How does a small protein recognize a surface that is partly oily and partly charged? The target here, a helix-turn-helix protein from Pseudomonas, presents helices on which aliphatic side chains mingle with serines and threonines, flanked by lysines and arginines. A partner has to cover the nonpolar atoms while leaving the polar groups either paired or in reach of water.

The target sequence: MNDAQRQEREIKRQKAIRAENAPLNSITARTVAKSTQRLILAKRITLEEASLQIGIDRSILDDLFEKNRLSAPSLNKIKAWASGRPFKAL

The starting design, a minibinder of 88 residues: PSERIRELVEAARIFARFAKAYERAVRANPEVAEEIFKDAKRDLDEAYREFKAALEEEGGVPGADAMEAVFRTARRTIEEILERVRRQ

A model of the two together, with the target as the first chain:
Amino acid sequence: MNDAQRQEREIKRQKAIRAENAPLNSITARTVAKSTQRLILAKRITLEEASLQIGIDRSILDDLFEKNRLSAPSLNKIKAWASGRPFKAL
Amino acid sequence: PSERIRELVEAARIFARFAKAYERAVRANPEVAEEIFKDAKRDLDEAYREFKAALEEEGGVPGADAMEAVFRTARRTIEEILERVRRQ
């Protein structure tokens, strides 16, 4: 396999990763950001505690609140957490 | 229906899901609970107004009645919780 073929494989792999993590539309992300902030307030927990309960990196919550940016996998984890089934990383 | 309309309907579902979660979370702090639910209802009502405006701009869409029911159900969910919180 030559360098061009190796580079092509890496480009395809990175493109697939970006597609899986593509941000949600701004209406959905904004709605989730507002709703998540209210639930964190209602639970009286810190952002660090919330990220641990949800099972996502703290930076993902920061991006949600500061940029209204979120991916579908992260949304699914937030929805599960809201339903009372937090990600358990014990 | 357009992407915008689908997302506004999804927003209504998200507001309703989180309203149920708020109720479970706020039992120890009723004062914060009322403000949270009033704020969530305001956001839902704003999304509903945007939905109605989008329907008008697009000349109606198939399934508009079902989409309307999603908003009505979400609004009823939040109002029922708010009423319970006020009685506590």

Every structure and binding outcome described here is a computed prediction, with no measurement behind it.

The binder lays its first helix across the site, from Glu7 and Leu8 beside target Ile27, through Phe18 and Tyr22 against target Leu39, to Ala25 and Val26 at target Ala42. Its second helix adds Ile36 and aspartates that face the target's Lys34 and Arg38. Each mutant is made from the best design so far, initially the starting design, and is compared with it.

The first mutant swaps Glu7 to Asp and Asp43 to Pro. Glu7 hydrogen-bonds to target Asn25 and touches Ile27, while Asp43 forms salt bridges with target Lys34 and Arg38. The swaps leave a far weaker predicted binder. No reliable bound arrangement emerges. Proline removes the charge and tends to break helices, which makes it the likelier culprit, although the shortening of Glu7 may contribute.

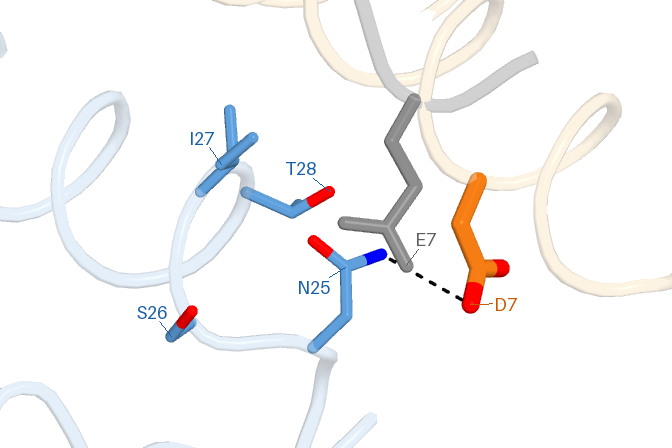
Glu7 to Asp beside target Asn25 and Ile27, with the old side chain in gray, the new one in orange and target residues in blue. These views use one predicted model apiece and draw its polar contacts as dashes; some don't hold up in repeat predictions, and the text doesn't count them.

Glu10, on the binder's first helix, forms a salt bridge with target Lys79. If Glu10 to Gly is introduced, predicted binding stays about the same. Glycine makes no lasting contact, so the ion pair is probably worth little, as is common when water competes for both charges. The swap is not kept.

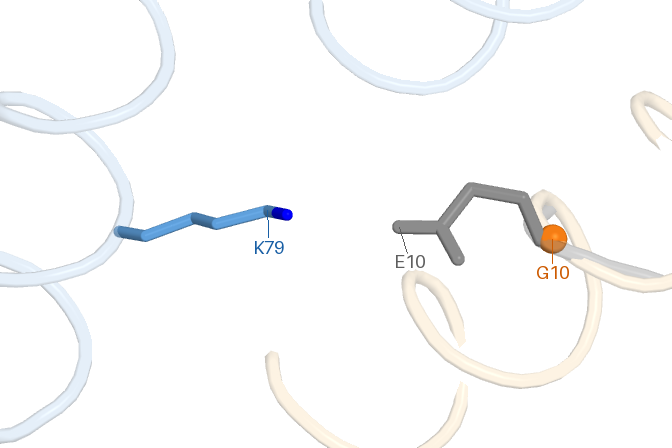
Glu10 to Gly, with target Lys79.

Arg4 to Phe and Ala25 to Trp alter opposite ends of the first helix, where Arg4 grazes target Ile27 and Ala25 rests against target Ala42 and Lys43. Through these swaps the binder gains aromatic bulk, and its computed affinity falls. Phe4 settles on target Ile27, and Trp25 extends the alanine's contacts to target Pro86 and Phe87. However, binder Val26 leaves target Ala42, and binder Tyr22 loses its hydrogen bond to target Arg38. The indole may displace its neighbors, but neither swap is tested alone.

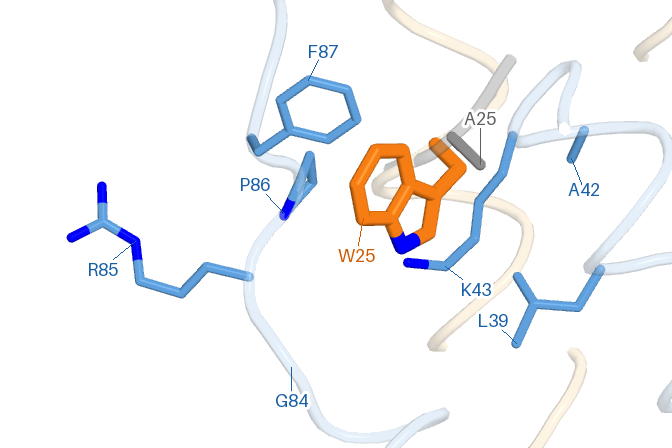
Ala25 to Trp among target Ala42, Lys43, Pro86 and Phe87.

The next mutant combines Ala21 to Val with Val26 to Ala. Ala21 sits against target Leu39 and Ala82, and Val26 against target Ala42. This mutant's engagement is predicted to fade sharply. The binder shifts: Val21 meets target Ala82 and Ser83 but misses Leu39, Ala26 scarcely reaches target Ala42, and contacts rearrange along the first helix. Adding bulk at one point while removing it at another may tilt the helix.

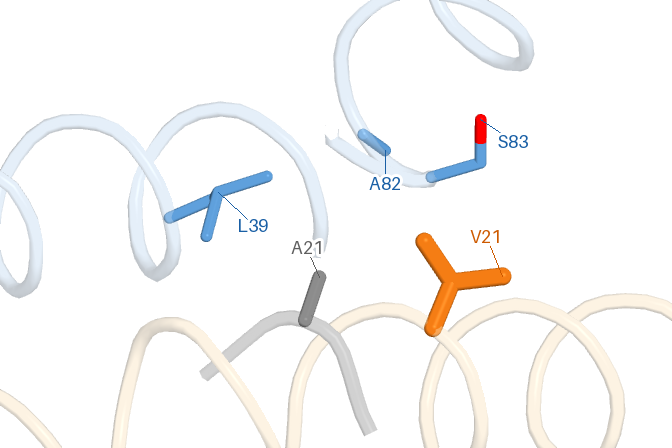
Ala21 to Val, with target Leu39, Ala82 and Ser83.

Ala21 to Val is then paired with Glu7 to Gln, at the position beside target Asn25 and Ile27. These swaps leave a binder predicted to be about equally good, and they are set aside. Gln7 keeps its neighbors without the hydrogen bond, Val21 retains target Leu39 and Ala82, and polar contacts are traded elsewhere. Valine can evidently fit here, which suggests that the preceding loss comes from Val26 to Ala or from that particular combination.

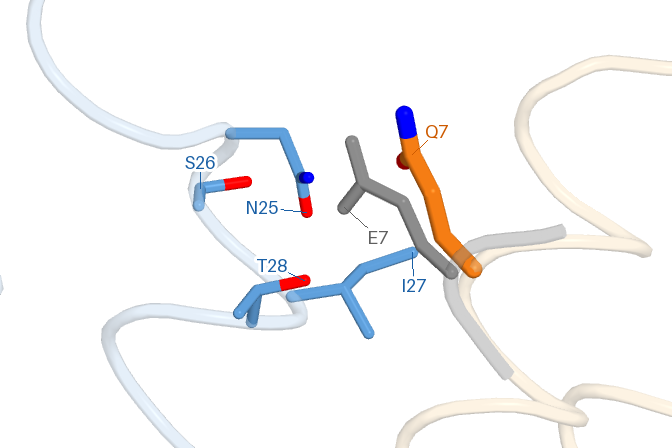
Glu7 to Gln near target Asn25 and Ile27.

Glu7 to Gln also appears with Phe18 to Tyr. Phe18 lies at the middle of the interface, among target Ser35, Leu39, Ile78 and Ala82. If both swaps are introduced, modelled binding is essentially unchanged, and neither is kept. Gln7 behaves as before. Tyr18 gives up target Ile78 but hydrogen-bonds to target Thr36, while binder Tyr22 and Asp39 lose their polar links to target Arg38. The site seems to accept a hydroxyl on the ring without any net reward.

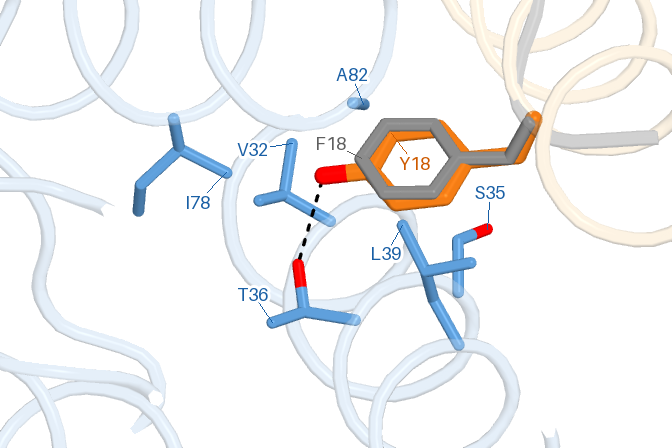
Phe18 to Tyr among target Ser35, Thr36, Leu39, Ile78 and Ala82.

Asn29, in the loop after the binder's first helix, only brushes target Arg44. The binder is modified through Asn29 to Tyr, and its predicted affinity falls. The ring lies against target Arg44, but the salt bridge from binder Asp39 to target Arg38 disappears. Since the previous mutant loses that bridge without evident harm, the cost may lie in the loop, where asparagine can adopt backbone shapes less comfortable for tyrosine.

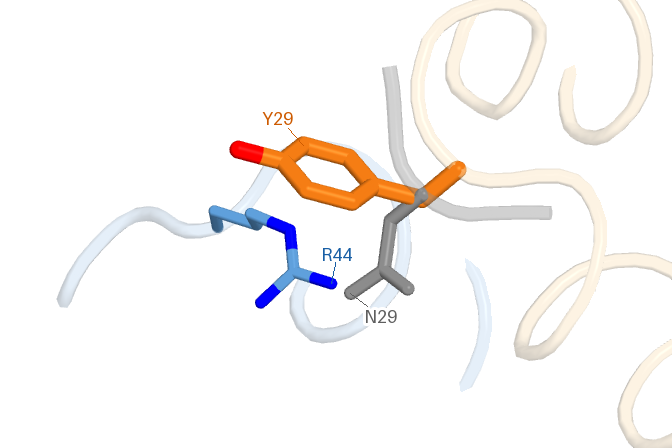
Asn29 to Tyr, with target Arg44.

Phe18 to Leu replaces the ring between target Leu39 and Ala82 with a smaller, branched hydrocarbon. The mutant's engagement is expected to fade. The binder docks differently, with Leu18 against target Val32 and Lys79. Nonpolar character alone appears insufficient, and the size and flatness of the ring probably help to position the helix.

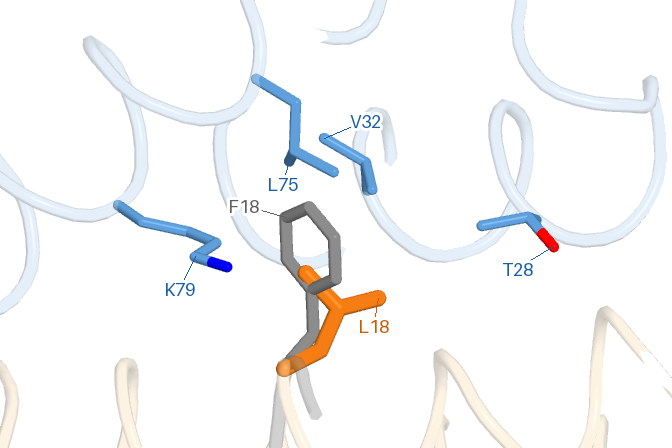
Phe18 to Leu near target Val32 and Lys79, with the old binder superimposed on the new pose.

Phe18 to Asn changes the same central residue, together with Glu50 to Leu on the second helix, where the glutamate just reaches target Arg30. The pair leaves a far weaker binder in the prediction, with no dependable docking geometry. A small amide is a poor cover for a nonpolar patch, and the leucine mutant already points to the value of the ring, though Glu50 to Leu may share the blame.

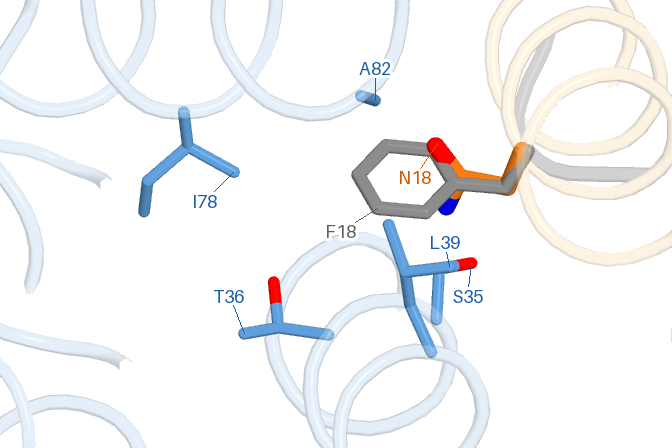
Phe18 to Asn, superimposed on the earlier design's pose, with target Ser35, Leu39, Ile78 and Ala82.

Binder Ala21 offers just a methyl group to target Leu39 and Ala82. If Ala21 to Ile is introduced, computed binding weakens. Isoleucine touches the same residues, but binder Phe18 loses target Leu39, and binder Glu10 and Arg17 lose their polar links to target Lys79 and Ser83. The larger side chain probably crowds the ring a turn away, so valine may be near the size limit.

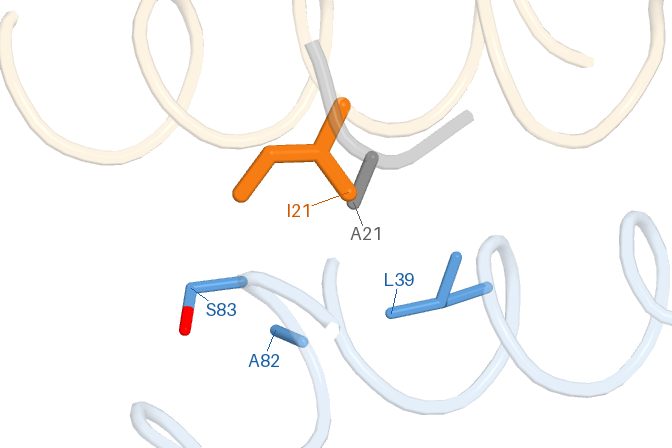
Ala21 to Ile beside target Leu39, Ala82 and Ser83.

Still working from the starting design, the next mutant swaps Arg24 to His and Leu55 to Ala. Arg24, on the first helix, hydrogen-bonds to the backbone of target Ala82 and touches Ser83, whereas Leu55, on the second, has no persistent target contact. Through these swaps the binder's predicted affinity rises, and the mutant becomes the best design so far. Neither new residue holds on to the target, and binder Tyr22 and Asp39 lose their polar links to target Arg38. The contacts do not explain the gain.

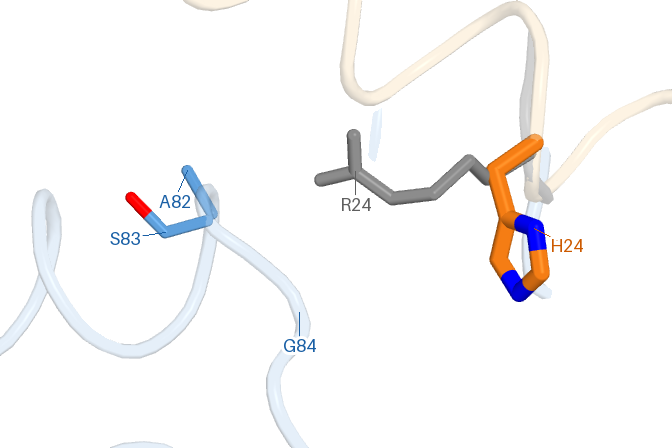
Arg24 to His, with target Ala82, Ser83 and Gly84.

His24 to Arg now reverses one swap while keeping Ala55, replacing a histidine that has no regular target partner. This mutant's predicted engagement fades. Arginine regains the backbone of target Ala82, and the links to target Arg38 return. Histidine is therefore favored at this position, at least alongside Ala55, even though arginine brings more visible bonds. Perhaps those bonds do not repay the cost of fixing a flexible cation near a basic surface. His24 and Ala55 stay.

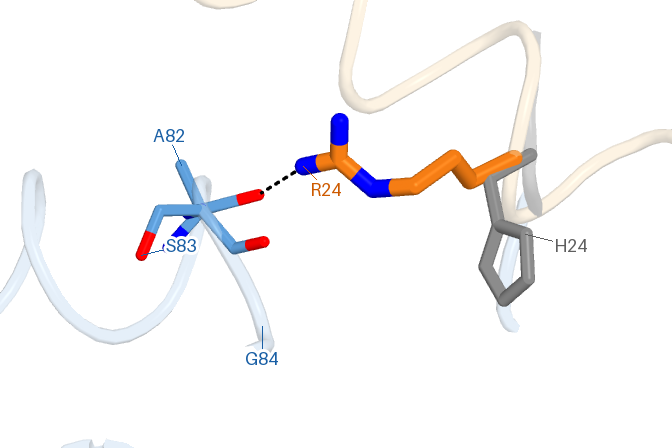
His24 to Arg, with target Ala82, Ser83 and Gly84.

On the second helix, Ile36 to Glu comes with Asp43 to Gln. Ile36 starts out against target Arg38, Leu41 and Ala42, and Asp43 pairs with target Lys34 and Arg38. The swaps leave a much weaker modelled binder, which cannot be placed on the target with confidence. One puts a charge into a nonpolar contact and the other removes a charge from an ionic one, so either could be responsible.

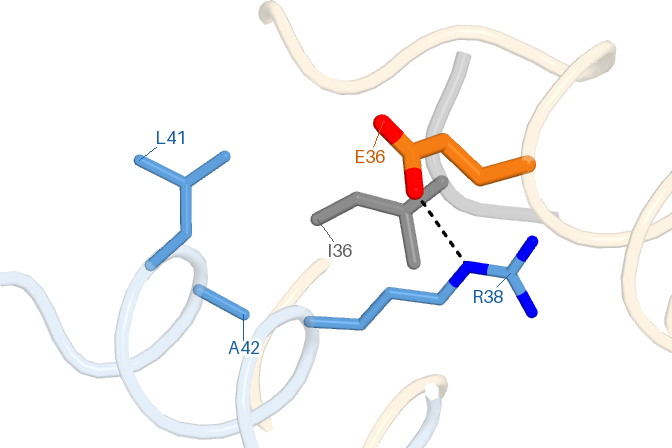
Ile36 to Glu beside target Arg38, Leu41 and Ala42.

Phe15, on the binder's first helix, leans on target Thr31. If Phe15 to His is introduced, predicted binding improves, and the swap joins the best design so far. Histidine touches the same threonine, so the contacts offer no direct explanation. A smaller, more polar ring may simply suit the surroundings of target Thr31, Ser35 and Arg38.

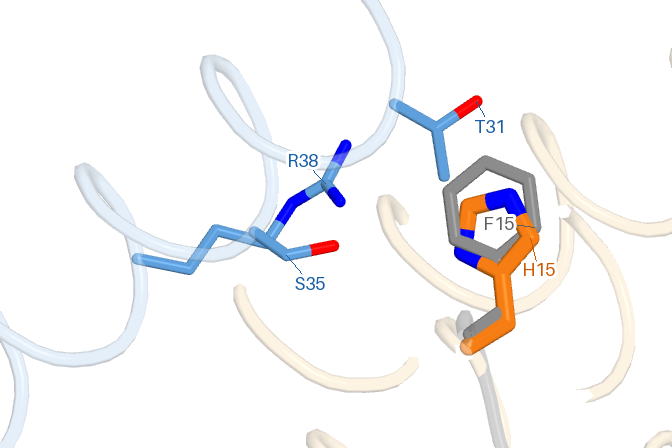
Phe15 to His near target Thr31, Ser35 and Arg38.

Asp43 to Tyr changes only the binder's carboxylate that pairs with target Lys34 and Arg38. Through this swap, computed affinity falls steeply. Tyrosine lies against target Arg30 and Lys34 but cannot form salt bridges, and farther away binder Ala25 and Asn29 lose contacts with target Lys43 and Leu41, respectively. Negative charge seems to matter here, a reading consistent with the proline and glutamine mutants.

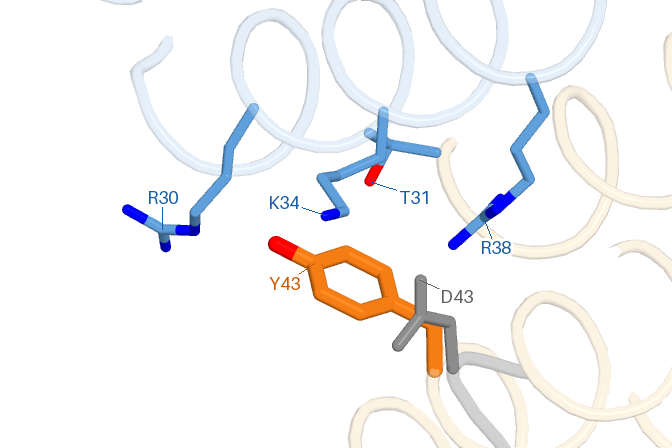
Asp43 to Tyr among target Arg30, Lys34 and Arg38.

Ala11 to Leu and Arg17 to Tyr both lie on the first helix. Ala11 touches target Thr31, while Arg17 hydrogen-bonds to target Ser83 and sits against the like-charged Lys79. The mutant's modelled engagement remains steady, and it is not carried forward. Leu11 spreads to target Ile27 and Thr28, and Tyr17 hydrogen-bonds to the backbone of target Lys79. Meanwhile binder Glu7 and Leu8 lose target Ile27, and binder Glu10 loses its salt bridge, so gains and losses may cancel.

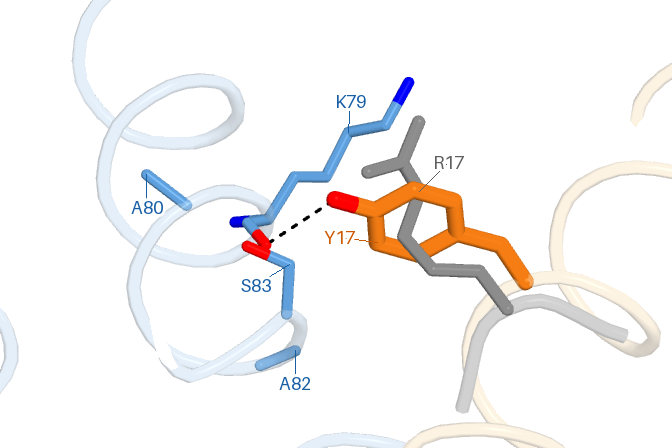
Arg17 to Tyr, with target Lys79, Ala82 and Ser83.

Ala40, on the binder's second helix, makes only glancing contact with target Arg38. Ala40 to Asn leaves a stronger predicted binder, and the swap is kept. Asparagine likewise only grazes the arginine, but binder Tyr22 recovers its hydrogen bond to that residue, and the charge of binder Arg17 is no longer close to that of target Lys79. Some packing is lost, between binder Tyr22 and target Ser35 and between binder Val26 and target Ala42. The benefit is probably indirect, through a small resettling of the interface.

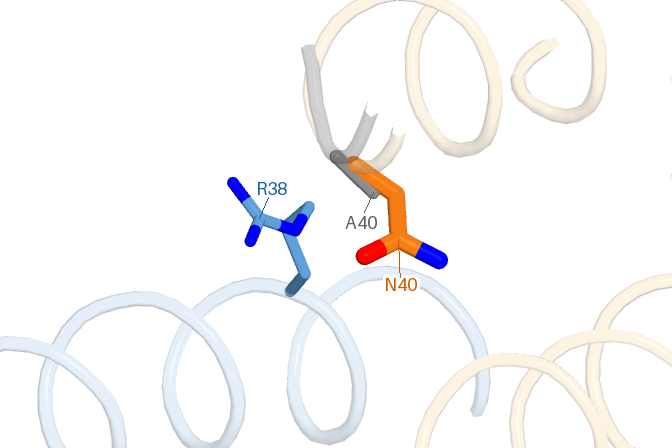
Ala40 to Asn, with target Arg38.

The best design overall carries Phe15 to His, Arg24 to His, Ala40 to Asn and Leu55 to Ala. Its interface is modelled with confidence, and it is predicted to bind far better than the starting design.

Its sequence: PSERIRELVEAARIHARFAKAYEHAVRANPEVAEEIFKDNKRDLDEAYREFKAAAEEEGGVPGADAMEAVFRTARRTIEEILERVRRQ

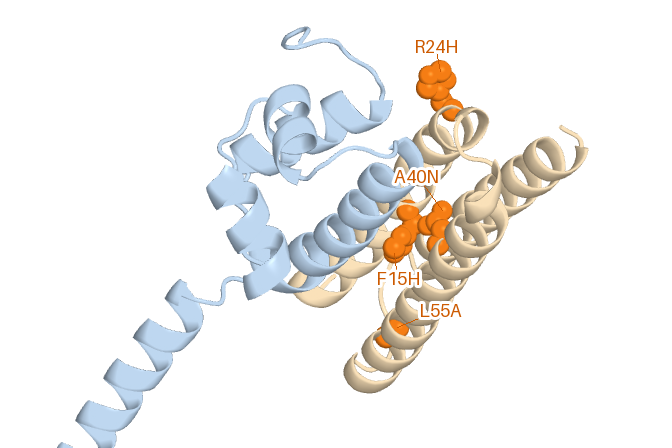
The whole final complex, with the target in pale blue, the binder in pale orange and the side chains that differ from the start as orange spheres.

The predictions favor a binder with a closely fitted nonpolar center and an acidic flank. At the center they favor an aromatic ring, Phe or Tyr, at binder position 18, against target Ser35, Leu39 and Ala82, with a small neighbor at position 21. Binder Tyr22, Ala25 and Ile36 complete the cover over target Arg38, Leu39 and Ala42, though their individual worth is not isolated. On the flank, the clearest preference is for Asp43 opposite target Lys34 and Arg38; in the final model, binder Glu31 and Glu50 also pair with target Arg44 and Arg30, respectively. Around the edges, modest polar side chains are favored: histidine at binder positions 15 and 24, and asparagine at 40.

The predictions argue against removing the ring at 18 or the charge at 43, and against isoleucine at 21 or tyrosine at 29. With less certainty, because the swaps come in pairs, they also disfavor tryptophan at 25, alanine at 26 and a charge at 36. On this surface, added contacts alone are a poor guide to predicted affinity, and the favored swaps are those that leave the central packing and the Asp43 salt bridges in place.